# Fitting a minibinder to a peptidase A2 domain-containing protein

This site asks a binder to do two chemical jobs at once. Aromatic rings and prolines offer nonpolar surface to cover, while the lysines and acidic residues among them need polar partners or access to water. The target is a peptidase A2 domain-containing protein from Candidatus Altarchaeota, possibly just one domain of it. All structures and binding outcomes here are computed, not measured.

Target sequence: MALTVRYKKGPKRVYRPYIEVVLCNEDKSKKVACLLDSGADTSFIPRAFAEYLNLNLSAEPEESKGVMGTFETVLSHMTIIVPKARPRIILPVVPVRVPVEDKFDPMFLIGRNGFFDKFEITFREHKREVKLKIVPKRAY

Starting binder, 92 residues: MSEEEEEEDMSKAKFLAFFREKLQEEADEKSKSKKERRQSIRRLGSIFMFAFMHDSETTREQRKQALNAMKEAFPNDPELVEEIEENLKELD

Computed backbone of the complex, before any changes:
Amino acid sequence: MALTVRYKKGPKRVYRPYIEVVLCNEDKSKKVACLLDSGADTSFIPRAFAEYLNLNLSAEPEESKGVMGTFETVLSHMTIIVPKARPRIILPVVPVRVPVEDKFDPMFLIGRNGFFDKFEITFREHKREVKLKIVPKRAY
Amino acid sequence: MSEEEEEEDMSKAKFLAFFREKLQEEADEKSKSKKERRQSIRRLGSIFMFAFMHDSETTREQRKQALNAMKEAFPNDPELVEEIEENLKELD
Repeated sequence: MALTVRYKKGPKRVYRPYIEVVLCNEDKSKKVACLLDSGADTSFIPRAFAEYLNLNLSAEPEESKGVMGTFETVLSHMTIIVPKARPRIILPVVPVRVPVEDKFDPMFLIGRNGFFDKFEITFREHKREVKLKIVPKRAY
Repeated sequence: MSEEEEEEDMSKAKFLAFFREKLQEEADEKSKSKKERRQSIRRLGSIFMFAFMHDSETTREQRKQALNAMKEAFPNDPELVEEIEENLKELD
């Protein structure tokens, strides 16, 4: 079963492949649109949001490099639910990088690790849509 | 209301309560200047409002509650208050 999602207009008025997912840990959860980012190895969420989820942020800070430059992040893990997928997909231990401090416009990125290998992802740029198809041997 | 819808509503309520708590902590932070607290509140606001606005099931009332929480935390900043009031008018 495939999930097709239309692009959403992001902060800079550019349509991008956001999907609505539920980010959760323990008894805390919140649905939010995250950018599907094949150029990112690891997912990324703002520090304030990670604190809401009560993520474990005790790891040593590491330098992270991306398009926006160099900054320090902490590696943690969270659950991602794709509630509109049929069957519903729950990814229970997805690595996520959390910045030591929030410096930039909010970024909610889904990177490759722990997510992309569960789907065949088709970007249809001319239609501003993205399709997620569950890979049978790794479907949850 | 289904169990899934009740859990989603409770999740949104917890998220908003956390936002109010963080705003209060920033308002009470005496070691920061007024300018520093203003910047922290704007940064918090942008993160939380992004999460509210990019959730297709966020209600108009929930958006208003978040905007009012920001205004209540920094009532003596006329630039911020004016900006928030314009956003509140767009929700009406």

At the start, the binder's first helix lies against target Lys30, Phe49, Glu51 and Tyr52. Its second helix covers target Pro11, Val32, Pro46, Pro106 and Phe108, and the following loop reaches target Glu20 and Ala33. Every substitution is in the binder. Each variant is built on and compared with the reference, the best design so far.

## Phenylalanine 48 to leucine, serine 56 to tryptophan, glutamate 57 to tyrosine

Are these substitutions, running from the second helix into the third, likely to strengthen binding? No, they probably weaken it greatly. The variant has no reliable modelled placement. In the reference, binder Phe48 only grazes target Ala48, but Ser56 hydrogen-bonds to target Glu20 and Glu57 forms a salt bridge with target Lys31. Trading those polar partners for bulky rings may be costly, though no substitution is isolated.

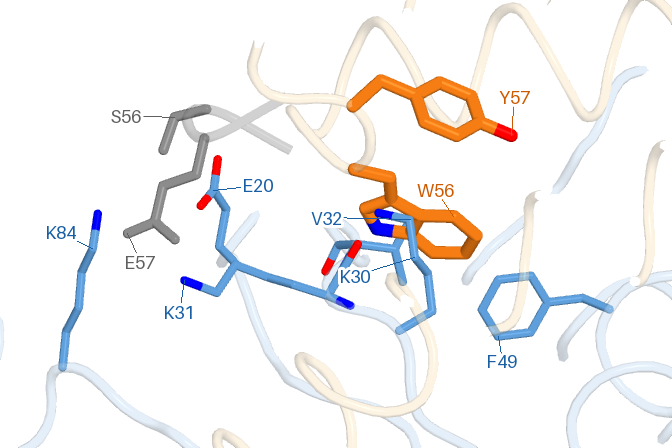
Serine 56 to tryptophan and glutamate 57 to tyrosine, overlaid on the reference pose near target Glu20 and Lys31, with old side chains gray, new ones orange and target residues blue. The close-ups each come from a single predicted structure, whose polar contacts are dashed; a bond that most other predictions lack is treated as absent in the text.

## Leucine 44 to phenylalanine

Does this second-helix substitution damage binding? It does; predicted binding suffers. The ring settles against target Ala48, which leucine hardly reaches, and binder Ser46 and Phe52 pick up packing on target Pro106 and Lys30. These added contacts do not explain the decline.

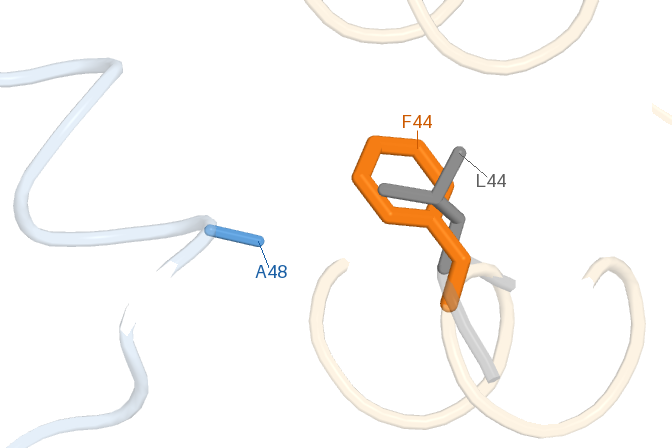
Leucine 44 to phenylalanine, beside target Ala48.

## Threonine 58 to methionine

With methionine at this third-helix position, does the binder hold on any differently? Yes, it is predicted to lose some hold. Either side chain merely brushes target Lys30. Elsewhere, binder Arg43 loses packing on target Asp102 and Ile47 shifts from target Ala48 to Pro106, so the cost may be indirect.

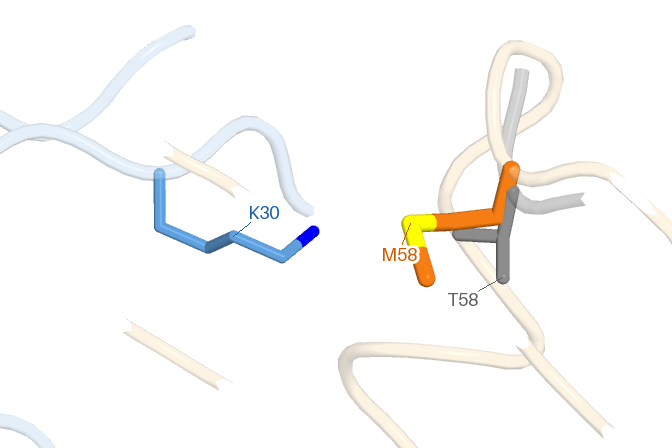
Threonine 58 to methionine, near target Lys30.

## Leucine 44 to glutamate, phenylalanine 48 to histidine

What happens to affinity when both substitutions enter the second helix? Predicted affinity falls sharply. No dependable bound arrangement emerges. Both original residues only skim target Ala48, so their nonpolar bulk may instead support the binder's own fold, a job polar replacements would do poorly.

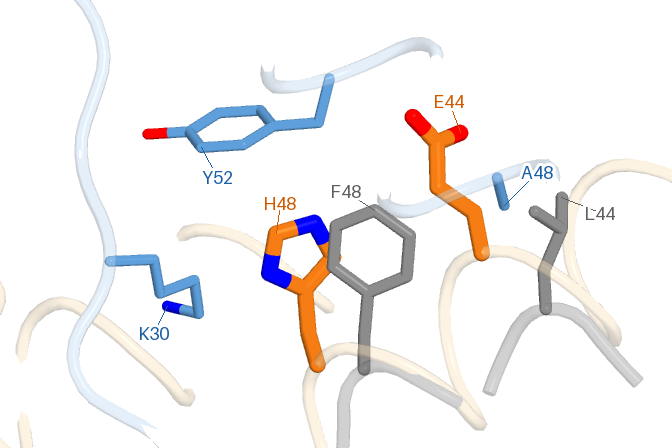
Leucine 44 to glutamate and phenylalanine 48 to histidine, near target Lys30, Ala48 and Tyr52.

## Leucine 44 to glutamate, phenylalanine 48 to methionine, phenylalanine 50 to leucine

Do these second-helix substitutions make the association less stable? Yes, the modelled association is far less stable. Where the binder sits becomes uncertain. The variant gives up the Phe50 ring, which covers target Pro11, Val32, Pro106 and Phe108. It also shares Glu44 and the loss of Phe48 with the previous variant, so Leu50 cannot be singled out.

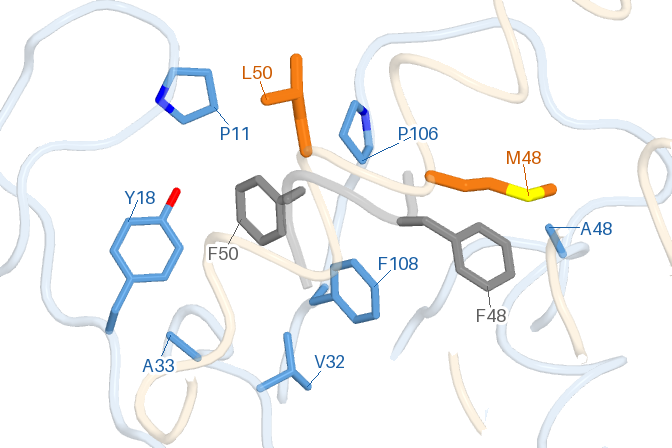
Phenylalanine 48 to methionine and phenylalanine 50 to leucine, overlaid on the reference pose near target Pro11, Ala48, Pro106 and Phe108.

## Arginine 43 to glutamine

Is glutamine at this second-helix position likely to strengthen binding? Yes, likely, and this variant becomes the reference. Arginine packs against target Asp102 and hydrogen-bonds to its backbone. Glutamine keeps the packing but bonds to the backbone of target Phe104. A shorter, neutral amide may fit this loop better, particularly with the positive target Lys103 nearby.

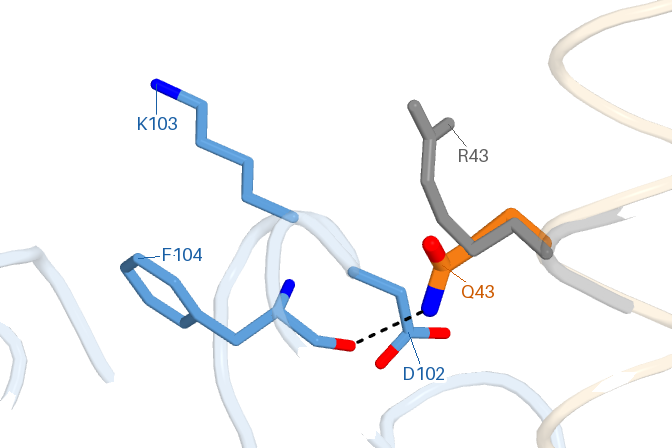
Arginine 43 to glutamine, beside target Asp102, Lys103 and Phe104.

## Lysine 14 to asparagine, phenylalanine 18 to proline

Does this first-helix pair damage binding? It does; predicted binding suffers severely. The variant finds no convincing position on the target. In the reference, binder Lys14 pairs with target Asp27, and Phe18 rests on target Glu51 and Tyr52. Both the charge and the ring are removed, and proline may also disrupt the helix.

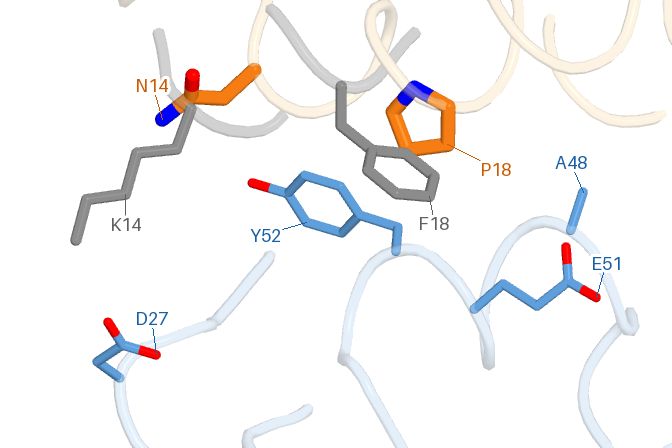
Lysine 14 to asparagine and phenylalanine 18 to proline, near target Asp27, Glu51 and Tyr52.

## Serine 11 to glutamine, phenylalanine 50 to methionine

With one substitution in each of the first two helices, does the binder hold on differently? Yes, it is predicted to hold better, and both are carried forward. Like serine, Gln11 hydrogen-bonds to target Ser29, but it also packs along target Ser29 and Lys30 and reaches the backbone of target Lys31. Flexible Met50 keeps target Pro11, Pro106 and Phe108 covered, exchanging Val32 for Tyr18.

Binder Glu8 gains a salt bridge with target Lys31, while Asp55 loses its bridge to target Lys30 and His54 its backbone bond to target Ala33. The binder appears to reseat, and neither substitution can take sole credit.

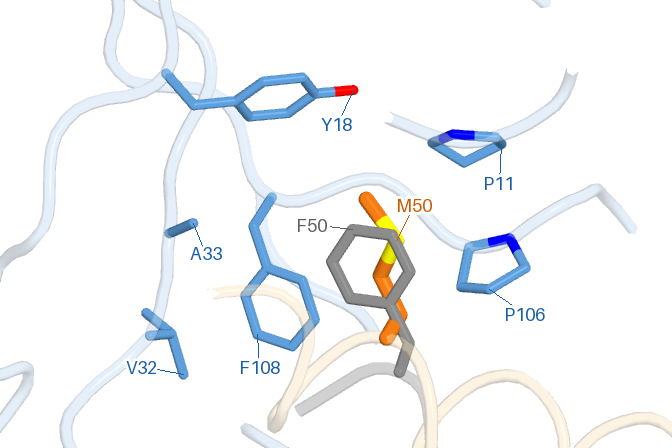
Phenylalanine 50 to methionine, among target Pro11, Tyr18, Val32, Pro106 and Phe108.

## Methionine 1 to proline, isoleucine 47 to valine

What happens to affinity with these substitutions at the chain's start and in the second helix? Predicted affinity holds steady, and the reference stays. Position 1 has no lasting target contact either way. Valine, one carbon smaller than isoleucine, keeps target Pro46 but releases Asp102 and Pro106, suggesting that the extra reach is dispensable.

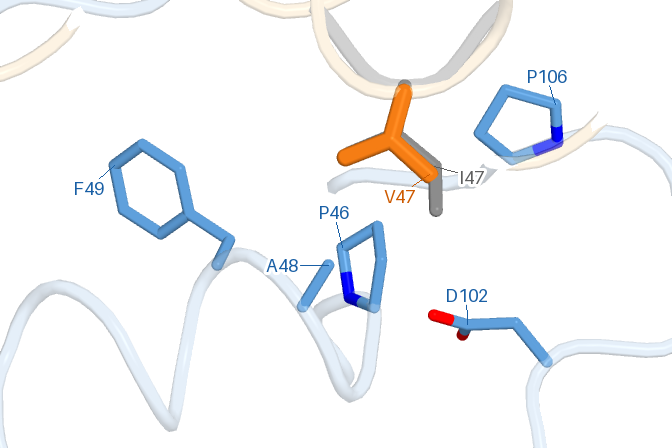
Isoleucine 47 to valine, near target Pro46, Asp102 and Pro106.

## Isoleucine 47 to valine, phenylalanine 52 to asparagine, histidine 54 to glycine

Do these substitutions in the second helix and following loop make the association less stable? No, the modelled association becomes far more stable, and all three enter the reference. Val47 again packs only on target Pro46. Asn52 hydrogen-bonds to target Lys30, where phenylalanine simply packs. Gly54 gives up histidine's packing on target Glu20, Lys31, Val32 and Ala33. Binder Gln11 shifts from the backbone of target Lys31 to those of Asp27 and Ser29, and its own backbone bonds to target Tyr52.

Because Val47 appears in the preceding neutral variant, the gain probably owes more to a polar partner for the lysine, a smaller and freer loop, or both.

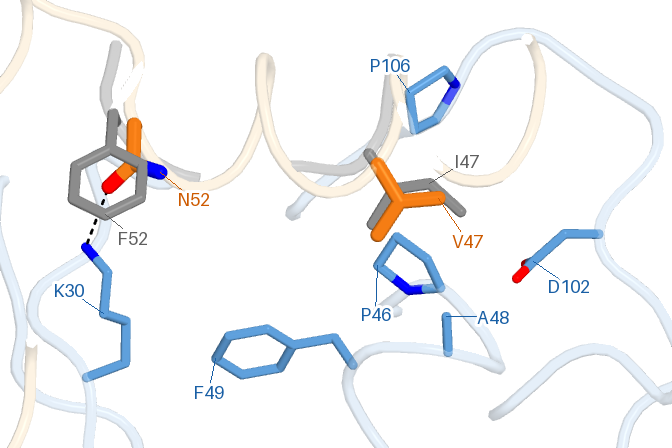
Isoleucine 47 to valine and phenylalanine 52 to asparagine, near target Pro46 and Lys30.

## Glutamine 39 to arginine, aspartate 55 to valine

Is this pair, in the second helix and following loop, likely to strengthen binding? No, it probably weakens it substantially. Position 39 stays clear of the target. Val55 packs on target Lys31 and Val32, where aspartate has no persistent contact, but binder Gln11 loses its bonds to the backbones of target Asp27 and Ser29. The new packing may come with poorer seating of the first helix.

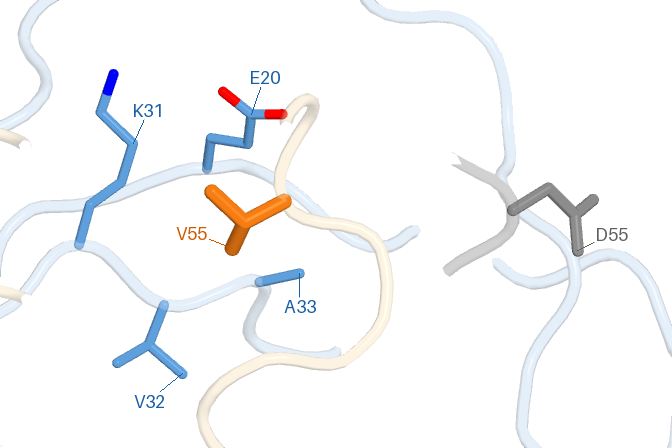
Aspartate 55 to valine, with the old binder overlaid on the new pose, near target Lys31 and Val32.

## Aspartate 55 to valine

Does this loop substitution damage binding on its own? It does; predicted binding suffers. Neither side chain keeps a target contact here, so the interface offers no direct explanation. Aspartate may favor the loop's shape or its exposure to water in a way that branched, nonpolar valine does not.

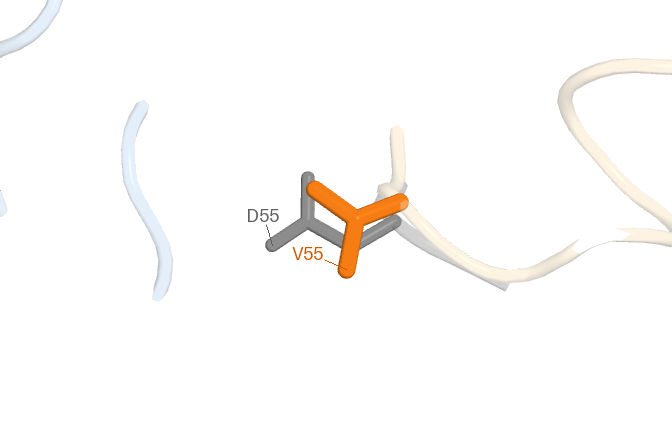
Aspartate 55 to valine, with no target residue close enough to draw.

## Valine 47 to isoleucine, alanine 51 to glycine

If we swap in this second-helix pair, does the binder's hold change? Yes, its predicted hold loosens. Ile47 extends beyond target Pro46 to Ala48, Asp102 and Pro106. Gly51 retains the backbone hydrogen bond to target Lys30 but loses alanine's packing on target Phe49 and Phe108. Binder Gln11 also slips back toward target Lys31. Since isoleucine and valine appear interchangeable earlier, the missing methyl group at 51 is the likelier cause.

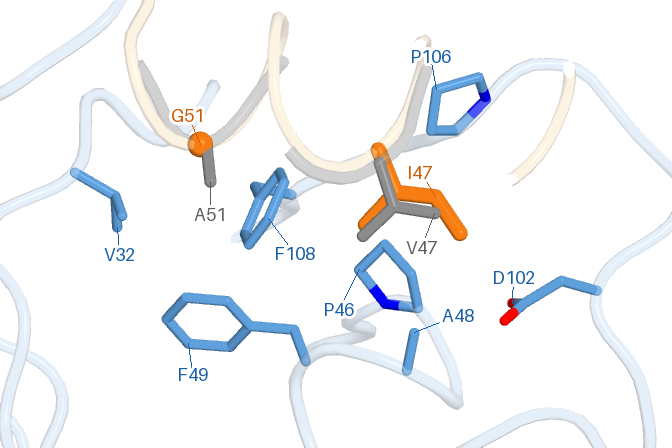
Valine 47 to isoleucine and alanine 51 to glycine, near target Pro46, Phe49, Pro106 and Phe108.

## Glutamate 8 to aspartate, serine 40 to leucine, glutamine 62 to aspartate

What happens to affinity with a substitution in each of the first three helices? Predicted affinity falls. Asp8 seems too short to keep glutamate's salt bridge with target Lys31. Position 40 remains off the interface, and position 62 loses a faint touch on target Lys30. Binder Gln11 also lets go of target Asp27 and Tyr52. The lost bridge is a plausible but unisolated cause.

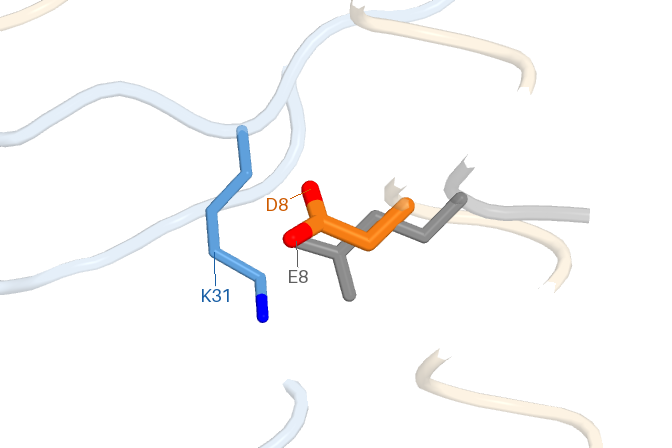
Glutamate 8 to aspartate, beside target Lys31.

## Phenylalanine 15 to histidine, valine 47 to lysine, glutamine 62 to tyrosine

Do these substitutions across the same three helices make the association less stable? Yes, it is predicted to be much less stable. No trustworthy complex emerges. In the reference, binder Phe15 nestles against target Lys30, Phe49 and Tyr52, Val47 covers target Pro46, and Gln62 is peripheral. Putting polar or charged groups at the two packing positions probably removes useful nonpolar contact.

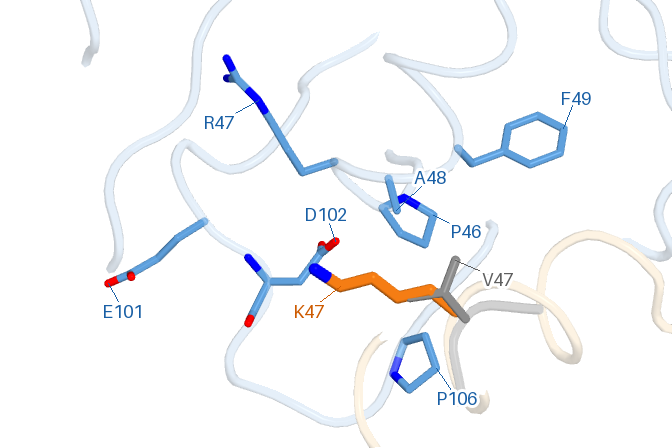
Valine 47 to lysine, overlaid on the reference pose near target Pro46, Arg47 and Asp102.

## Lysine 14 to glutamate, alanine 51 to asparagine

Is this pair, in the first and second helices, likely to strengthen binding? No, it probably weakens it greatly. Lys14 forms a salt bridge with target Asp27 and packs on target Tyr52, whereas Glu14 shares the aspartate's charge and scarcely meets the tyrosine. Asn51 keeps target Phe108 and gains Val32, but loses Phe49 and the backbone bond to Lys30. Charge reversal and an amide in a nonpolar space could both contribute.

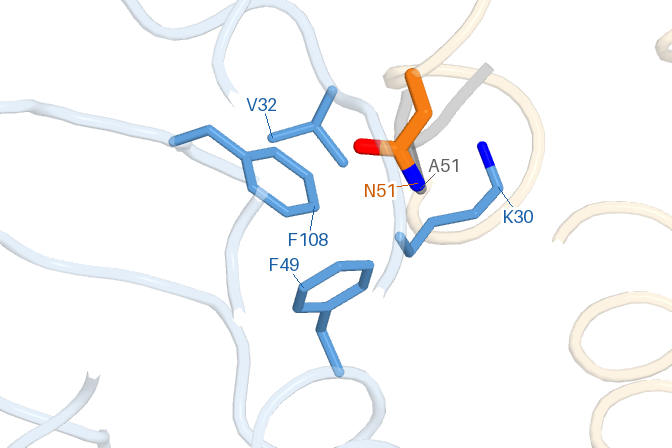
Alanine 51 to asparagine, among target Lys30, Val32, Phe49 and Phe108.

## Aspartate 55 to valine, glutamate 90 to lysine

Do these loop and fourth-helix substitutions damage binding? They do; predicted binding suffers heavily. Neither position holds a target contact before or after, yet binder Gln11 loses its bonds to target Asp27, Tyr52 and the Ser29 backbone. The drop exceeds that for Val55 alone, suggesting an indirect cost from Lys90.

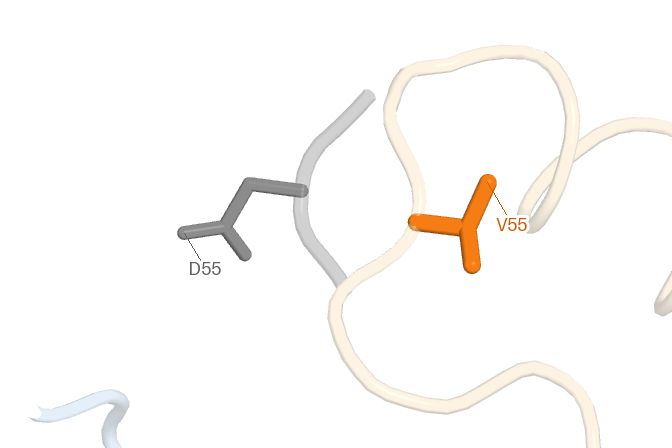
Aspartate 55 to valine, with the old binder overlaid on the new pose and no target residue close enough to draw.

## Glutamate 82 to alanine

With alanine at this fourth-helix position, does the binder hold on any differently? Not really; the prediction is about the same, and the reference stays. Neither residue engages the target, and alanine suits a helix, which may explain the tolerance.

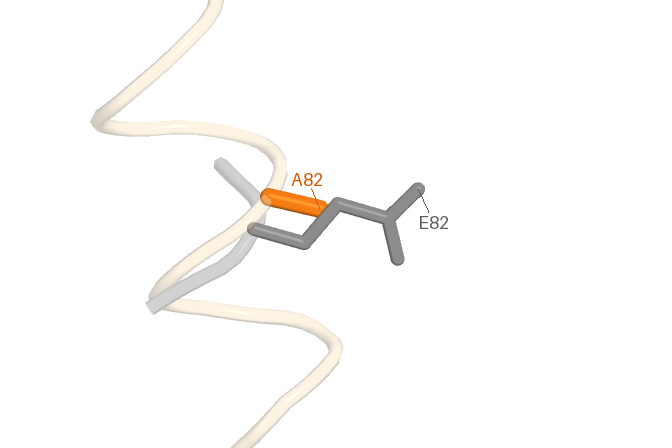
Glutamate 82 to alanine, with no target residue close enough to draw.

## What this target wants from a binder

The best design carries Gln11, Gln43, Val47, Met50, Asn52 and Gly54. It is predicted to bind far better than the start, with a confidently modelled interface.

Final sequence: MSEEEEEEDMQKAKFLAFFREKLQEEADEKSKSKKERRQSIRQLGSVFMMANMGDSETTREQRKQALNAMKEAFPNDPELVEEIEENLKELD

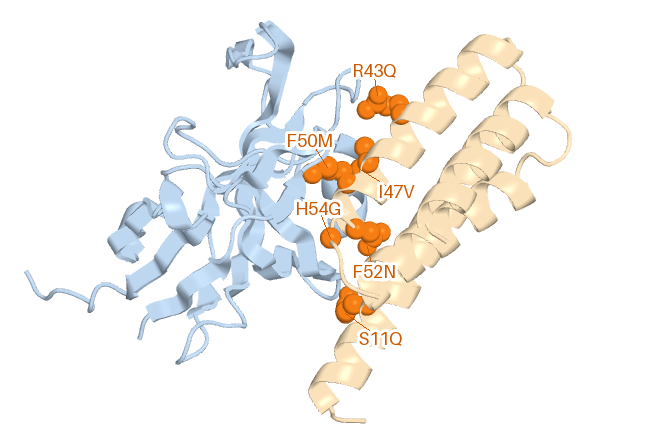
The final complex, with the target pale blue, the binder pale orange and side chains that differ from the start as orange spheres.

On the first helix, the predictions favor aromatic Phe15 and Phe18 against target Tyr52, with Gln11 hydrogen-bonding around target Asp27 and Ser29. Complementary charges flank them: binder Glu8 with target Lys31, Lys14 with target Asp27, and Lys22 with target Glu51.

On the second helix, they favor neutral amides at 43 and 52, facing the target's Phe104 backbone and Lys30. Between these belong nonpolar side chains: valine at 47 on target Pro46, methionine at 50 on target Pro11, Pro106 and Phe108, and alanine at 51 against target Phe49 and Phe108. In the following loop, they favor Gly54 and Asp55, although neither grips the target. Many of these preferences rest on grouped substitutions.

The predictions argue against phenylalanine at 44, methionine at 58 and valine at 55. Less directly, they discourage polar replacements at 15, 44, 47, 48 and 51, glycine at 51, proline at 18, and shortening or reversing the paired charges. They reward matched chemistry more consistently than added contact.